Q: An arginine stands out on a strand near the target's N-terminus, beside helices bearing hydrophobic and charged residues. The target is a RelE/ParE family toxin of a type II toxin-antitoxin system from Planctomycetales.

Its sequence: MSRRVSLTDRARRQLDDAAEWWSKNRSAEQAERWADLFTQAILDLGESAQRQPRARESKSLPIELRELLFGLGKKPSHRALFAIRPDQVVVYAIRHVSQSDVGIDDL

The starting nanobody: QVQLVESGGGLVQSGDSLRLSCTASGRTSSIYWMGWYRQAPGKRRELVADINDDGLPTYADSVKGRFTISRDNTKDTVYLQMNSLKPEDTAVYYCNALERRSFYEYWGKGTQVTVSS

Predicted starting complex, target first:
């Protein structure tokens, strides 16, 4: 089964902000490559979401959050925080791995 | 930008069939999912069926086995074949599209489907 994968308005802005950071701090080519590969990994959650680990924040939130870790190199740089609904996967946040834990006000 | 135009709605009797279509125009090459949502009076909008650009569908449990979604990427059109219609299927049906990469969403204006008993 392949579920639709959607992003909240906040998650979409965070994705755009991350891509802009790559463009400014590395190169337009790396930003494009990062965005292409990360968004493909996010789309693949339509089939793989149930196999992703629970996020560390999930214990302190009213919803079961899972995380997708992604990076261009050997170590992940970003995480997508998402929940699984019967008909779709919803990505609530996209954060650098070094950012603080997501709380209810961040969703 | 993308515009979505639905057609095929109408008034039918319980047990009848209808076929909805939705055609996308504009910058359509970025669209990954197309699908149908519906909203009955006083209820939340709910997913009916969805299909990605590889042709892989997803259905709400309430319509499985009765509805079939299909997609013609050469025409940027998605179809919903609705068989064995029930009064509970009465709603405004909205076409929806979601972009790859940006994940922006587009909505049609909707088409009314009314199923009498």
């Amino acid at each position: 089964m392949s579920r639709r994968v959607s992003l909240t308005d906040r998650a979409r802005r965070q994705l755009d902000d991350a891509a802009e950071w790559w463009s400014k701090n590395r190169s337009a080519e790396q930003a494009e490559r990062w965005a292409d590969l990360f968004t493909q990994a996010i789309l693949d959650l339509g089939e793989s979401a149930q196999r992703q680990p629970r996020a560390r924040e999930s214990k302190s939130l009213p919803i079961e959050l899972r995380e997708l870790l992604f990076g261009l190199g050997k170590k992940p740089s970003h995480r997508a925080l998402f929940a699984i609904r019967p008909d779709q996967v919803v990505v609530y946040a996209i954060r650098h791995v070094s950012q603080s834990d997501v709380g209810i006000d961040d969703l | 930008q993308v515009q979505l135009v639905e057609s095929g709605g109408g008034l039918v009797q319980s047990g009848d069939s209808l076929r909805l279509s939705c055609t996308a125009s504009g910058r359509t090459s970025s669209i990954y999912w197309m699908g149908w949502y519906r909203q009955a009076p006083g209820k939340r909008r709910e997913l009916v069926a969805d299909i990605n650009d590889d042709g892989l569908p997803t259905y709400a449990d309430s319509v499985k086995g009765r509805f079939t979604i299909s997609r013609d990427n050469t025409k940027d059109t998605v179809y919903l074949q609705m068989n064995s219609l029930k009064p509970e299927d009465t709603a405004v049906y909205y076409c929806n599209a979601l972009e790859r990469r940006s994940f922006y969403e587009y909505w049609g204006k909707g088409t009314q489907v009314t199923v009498s008993s």

How should I read the outcomes?

A: Every structure is computed, and every verdict on binding is a prediction from a modelled interface, not a measurement. Substitutions are in the nanobody, and each mutant is compared with the working design, the best so far.

Q: What about R to F at position 100 and Y to I at position 104? The original residues touch target L43 and R12, respectively.

A: Predicted affinity is far lower, and no reliable pose emerges. Losing the ring against R12 may matter, though neither substitution is isolated.

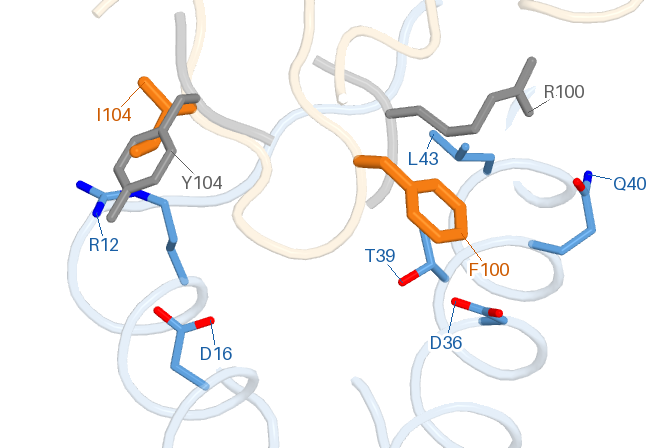
R to F at position 100 and Y to I at position 104 near target R12 and L43, with old side chains gray, new ones orange and target residues blue. Dashes in these pictures mark polar contacts in a single prediction; the discussion ignores those that don't recur across predictions.

Q: And R to N at position 101 with F to W at position 103? R101 forms a salt bridge with target D36, while F103 nestles among target L7, L15, T39, I42 and L43.

A: This mutant ranks far lower and cannot be placed confidently. Asparagine gives up the charge, and tryptophan may overfill the hydrophobic pocket.

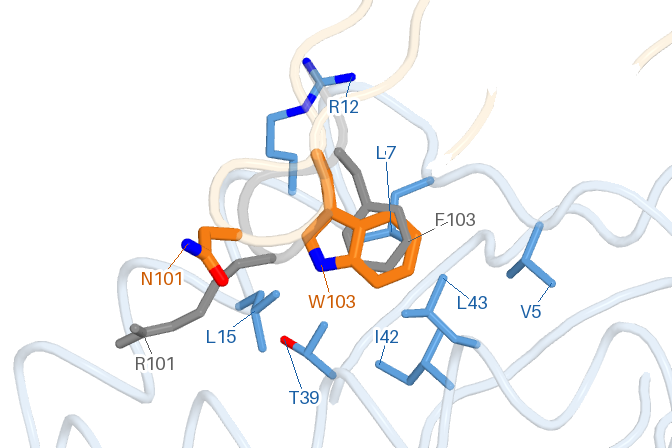
R to N at position 101 and F to W at position 103, with target L7, L15 and I42.

Q: Y32 rests on target L43, and L98 on target R4. What of Y to N at position 32 and L to Q at position 98?

A: Predicted binding is improved, and both carry forward. N32 has no stable contact, but Q98 stays against R4 and hydrogen-bonds to the target's V5 backbone. An amide plausibly suits this exposed strand edge.

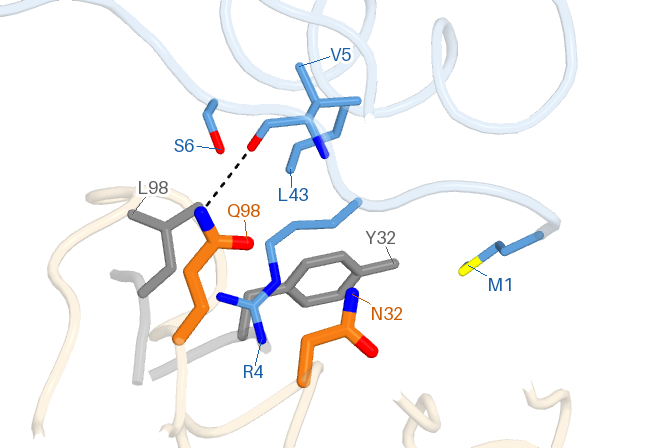
Y to N at position 32 and L to Q at position 98, with target R4, V5 and L43.

Q: Consider R to K at position 100, R to F at position 101 and Y to R at position 104. R100 touches target L43, R101 hydrogen-bonds to target Q40 and the D36 backbone, and Y104 grazes target R12.

A: The mutant is predicted to bind more weakly. K100 and F101 both meet L43, and R104 only brushes R12. Phenylalanine cannot replace arginine's hydrogen bonds, which may be the cost.

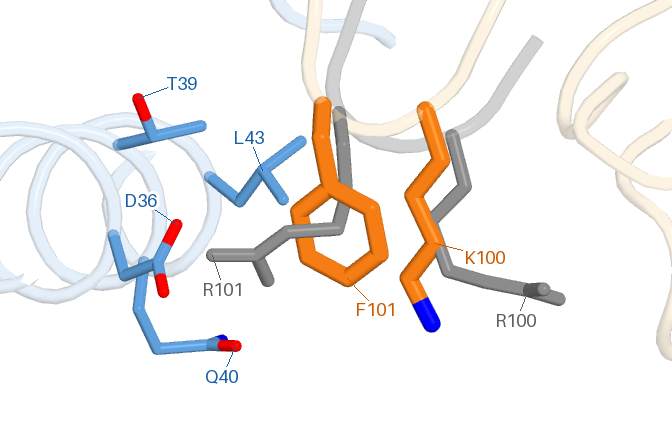
R to K at position 100 and R to F at position 101, with target D36, Q40 and L43.

Q: What about G to P at position 35 and S to T at position 102? G35 skims target R4, and S102 makes a backbone hydrogen bond with target R12.

A: Binding is much less likely, by the model, and the pose is uncertain. Proline may distort the nanobody's strand.

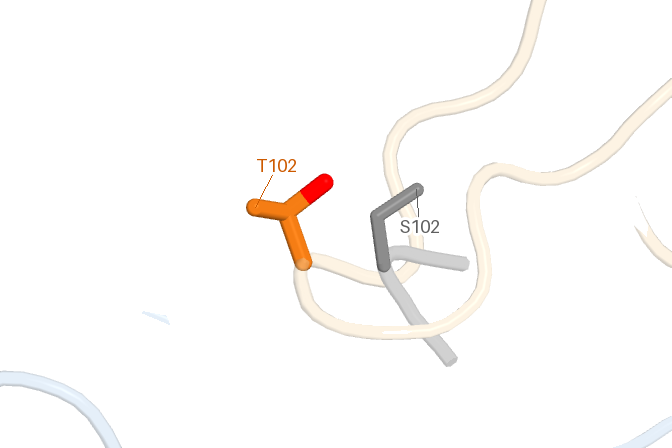
Close-up of S to T at position 102.

Q: And G to R at position 35, beside target R4, with R to W at position 101, which contacts target D36, T39 and Q40?

A: It ranks far lower, without a dependable pose. Position 35 may lack room, and tryptophan probably sacrifices R101's polar contacts.

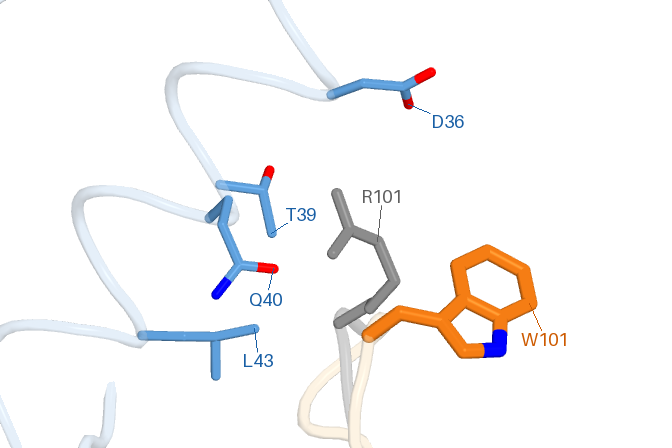
R to W at position 101, overlaid on the earlier pose, with target D36, T39 and Q40.

Q: Take D to K at position 53, R to F at position 100 and S to T at position 102. D53 has no regular partner, R100 meets target L43, and S102 bonds to target R12.

A: Predicted affinity is higher, making this the working design. K53 remains unengaged, F100 lies against L43, and T102 only grazes R12. Phenylalanine may suit the leucine better, but the contacts don't settle it. The substitutions at 100 and 102 appeared in earlier losses, casting suspicion on their companions there.

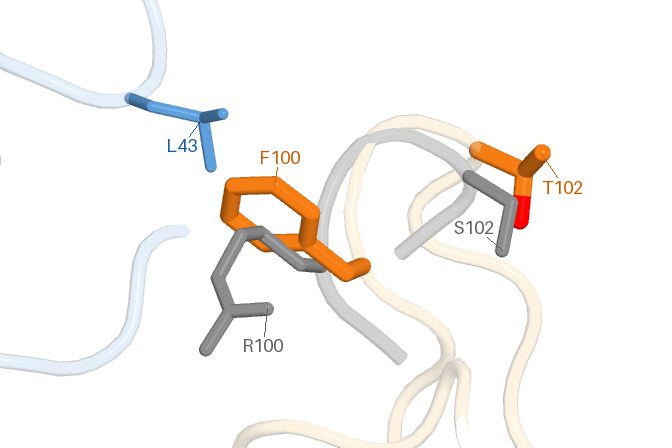
R to F at position 100 and S to T at position 102, with target L43.

Q: What of W to Y at position 33, D to G at position 54 and N to D at position 96? W33 covers target S2, R3 and R4, D54 lacks a lasting contact, and N96 hydrogen-bonds to R4.

A: Predicted binding is reduced. Y33 touches R4, D96 forms a salt bridge with it, and G54 stays unengaged. The pose shifts, trading contacts elsewhere, but these don't clearly explain the decline.

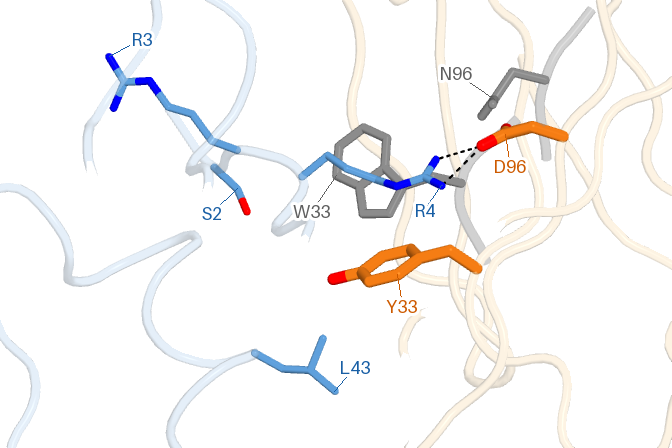
W to Y at position 33 and N to D at position 96, with target S2, R3 and R4.

Q: Suppose W to Y at position 33 accompanies F to V at position 103? W33 lies along the target's N-terminal stretch, and F103 fills the hydrophobic pocket.

A: Predicted affinity is much lower, with no trustworthy pose. Valine is probably too small for the pocket.

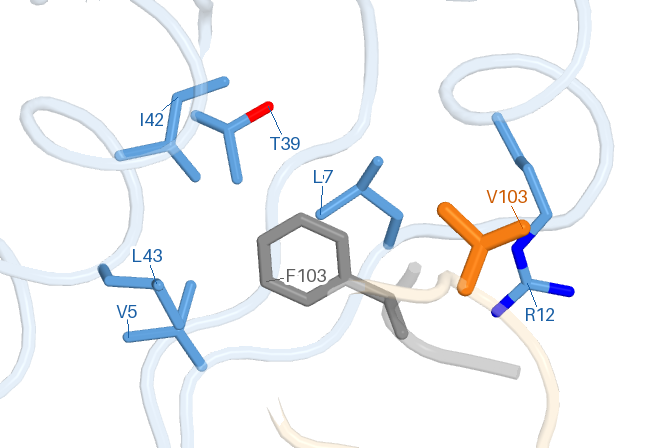
F to V at position 103, overlaid on the earlier pose, with target L7, I42 and L43.

Q: And just W to Y at position 33 with N to D at position 96, both replacing residues that contact target R4?

A: This mutant is predicted to bind far more tightly and becomes the working design. Y33 touches target R4, V5 and L43 and hydrogen-bonds to the V5 backbone, while D96 forms a salt bridge with R4. Charge pairing and strand recognition plausibly both help. The earlier triple differed only by G54, implicating that glycine, perhaps through a looser loop.

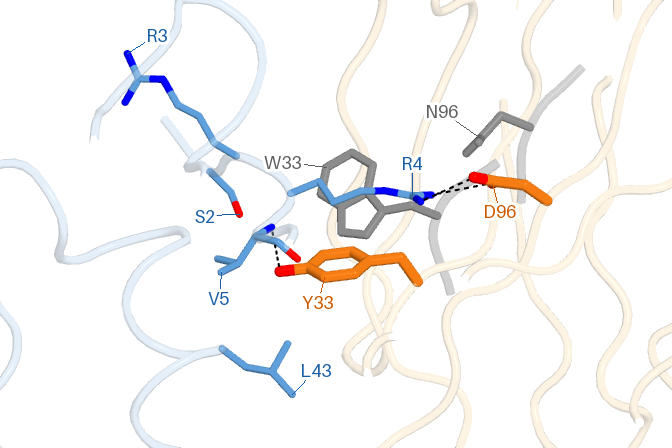
W to Y at position 33 and N to D at position 96, with target R4, V5 and L43.

Q: What about M to D at position 34, D to N at position 96 and F to Y at position 103? M34 brushes target R4, D96 pairs with it, and F103 occupies the pocket.

A: It ranks far lower. D34 has no stable contact, and N96 trades the salt bridge for a hydrogen bond. Y103 stays in the pocket and bonds to the target's T39 backbone. The lost charge pair, a buried hydroxyl or an acid in the nanobody's core could each be responsible.

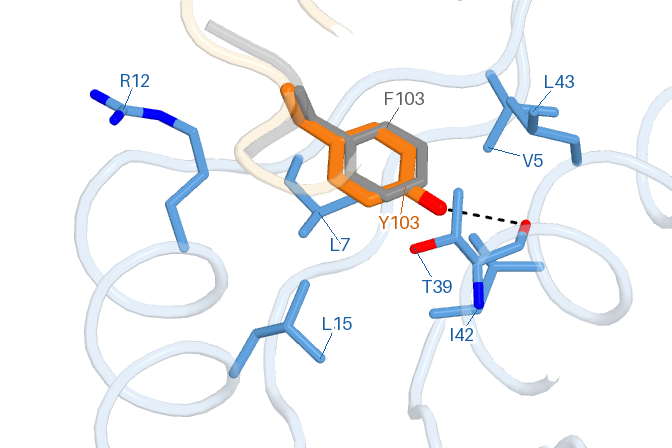
F to Y at position 103, with target L7, T39 and I42.

Q: Consider D to I at position 50, N to D at position 52 and F to I at position 103. D50 forms a salt bridge with target R4, N52 skims target S2, and F103 sits in the pocket.

A: Predicted binding is sharply reduced, leaving the pose unresolved. Isoleucine cannot pair with R4's charge and probably fills the pocket poorly.

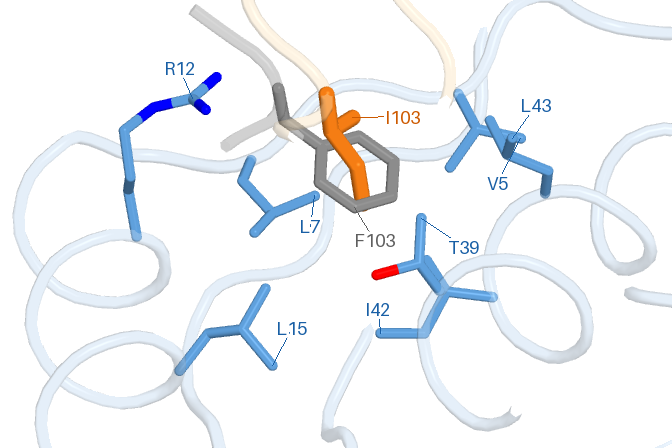
F to I at position 103, with target L7, L15 and I42.

Q: And K to N at position 53 with Y to D at position 104? K53 now grazes target L43, and Y104 leans on target R12.

A: By the model, this mutant is far less likely to bind, and its placement is unclear. R12 may favor an aromatic face over a short acid.

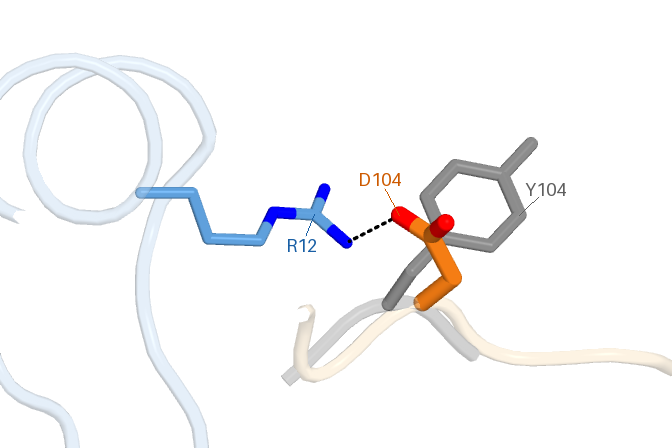
Y to D at position 104, with target R12.

Q: D50 and D96 both pair with target R4. What of D to Y at position 50 and D to L at position 96?

A: Predicted affinity is far lower, with no convincing pose. Removing both acids probably leaves R4's charge poorly compensated.

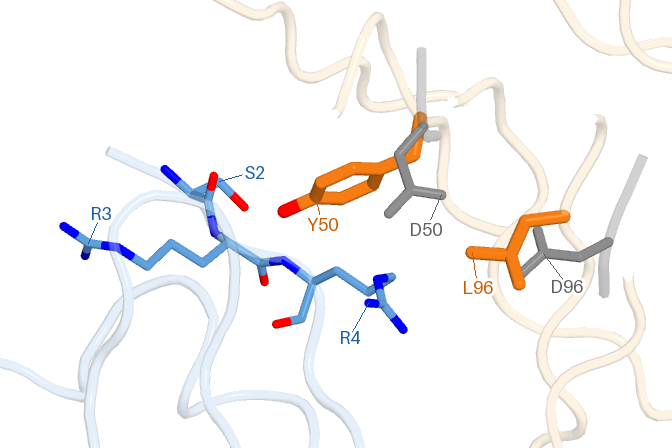
D to Y at position 50 and D to L at position 96, with target R4.

Q: What about L to T at position 56 and Y to S at position 104? L56 just reaches target E47, and Y104 lies against target R12.

A: The mutant ranks much lower. T56 has no steady partner, S104 hardly reaches R12, and binder Y33 loses its hold on target L43 and its V5 hydrogen bond. The ring at 104 may steady the wider interface.

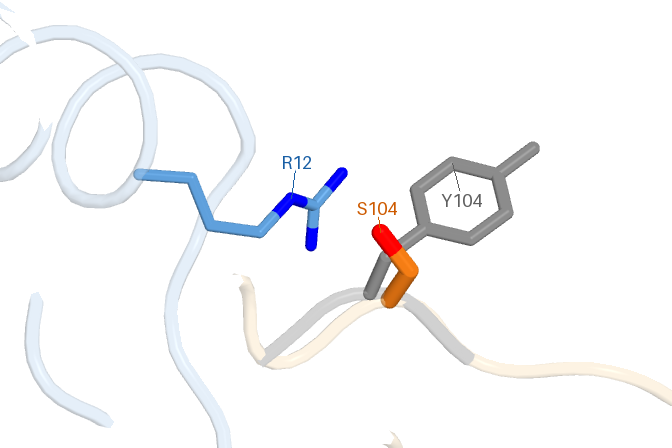
Y to S at position 104, with target R12.

Q: And F to Y at position 103, in the pocket, with E to D at position 105? E105 forms a salt bridge with target R4 and hydrogen-bonds to target S6.

A: It is predicted to bind far more weakly, without a reliable pose. The hydroxyl may be unwelcome among hydrophobic residues, or aspartate may fall short of its partners.

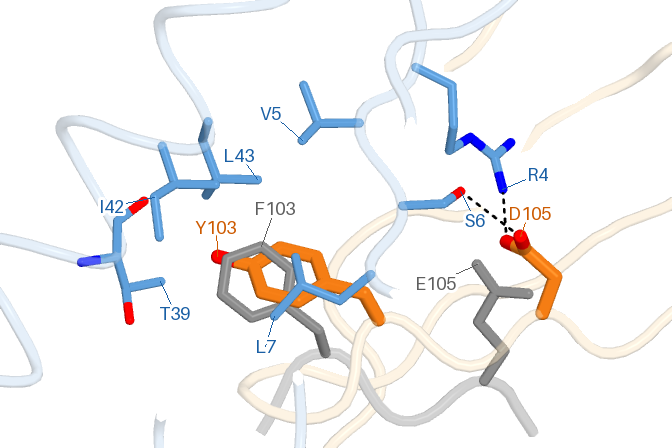
F to Y at position 103 and E to D at position 105, with target R4, S6 and L7.

Q: Which design ranks highest overall?

A: The one carrying N32, Y33, K53, D96, Q98, F100 and T102, whose predicted affinity is far above the start's and whose interface is confidently modelled.

Its sequence: QVQLVESGGGLVQSGDSLRLSCTASGRTSSINYMGWYRQAPGKRRELVADINKDGLPTYADSVKGRFTISRDNTKDTVYLQMNSLKPEDTAVYYCDAQEFRTFYEYWGKGTQVTVSS

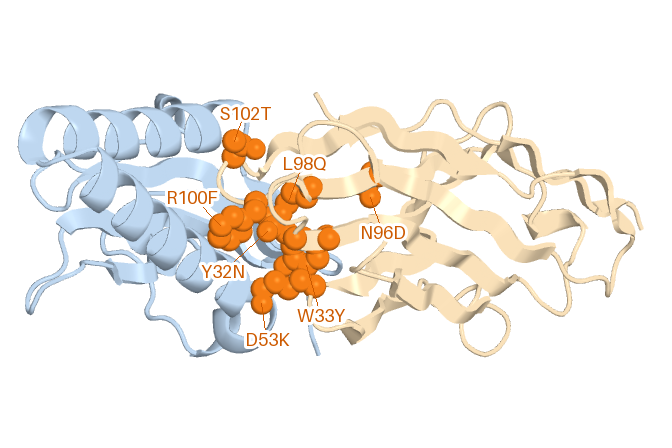
The final complex, target pale blue and binder pale orange, with side chains differing from the start as orange spheres.

Q: What does this target want from a binder?

A: The predictions favor acids around target R4, supplied by binder D50, D96 and E105, and hydrogen bonds from Y33 and Q98 to the target's V5 backbone. Along the helices they favor F103 in the hydrophobic pocket, Y104 against target R12, F100 against target D36 and T39, and R101 paired with D36.

They disfavor removing or shortening those acids, replacing R101, F103 or Y104, enlarging G35, and placing glycine at binder position 54. Because the substitutions come in groups, most of these individual preferences remain inferences.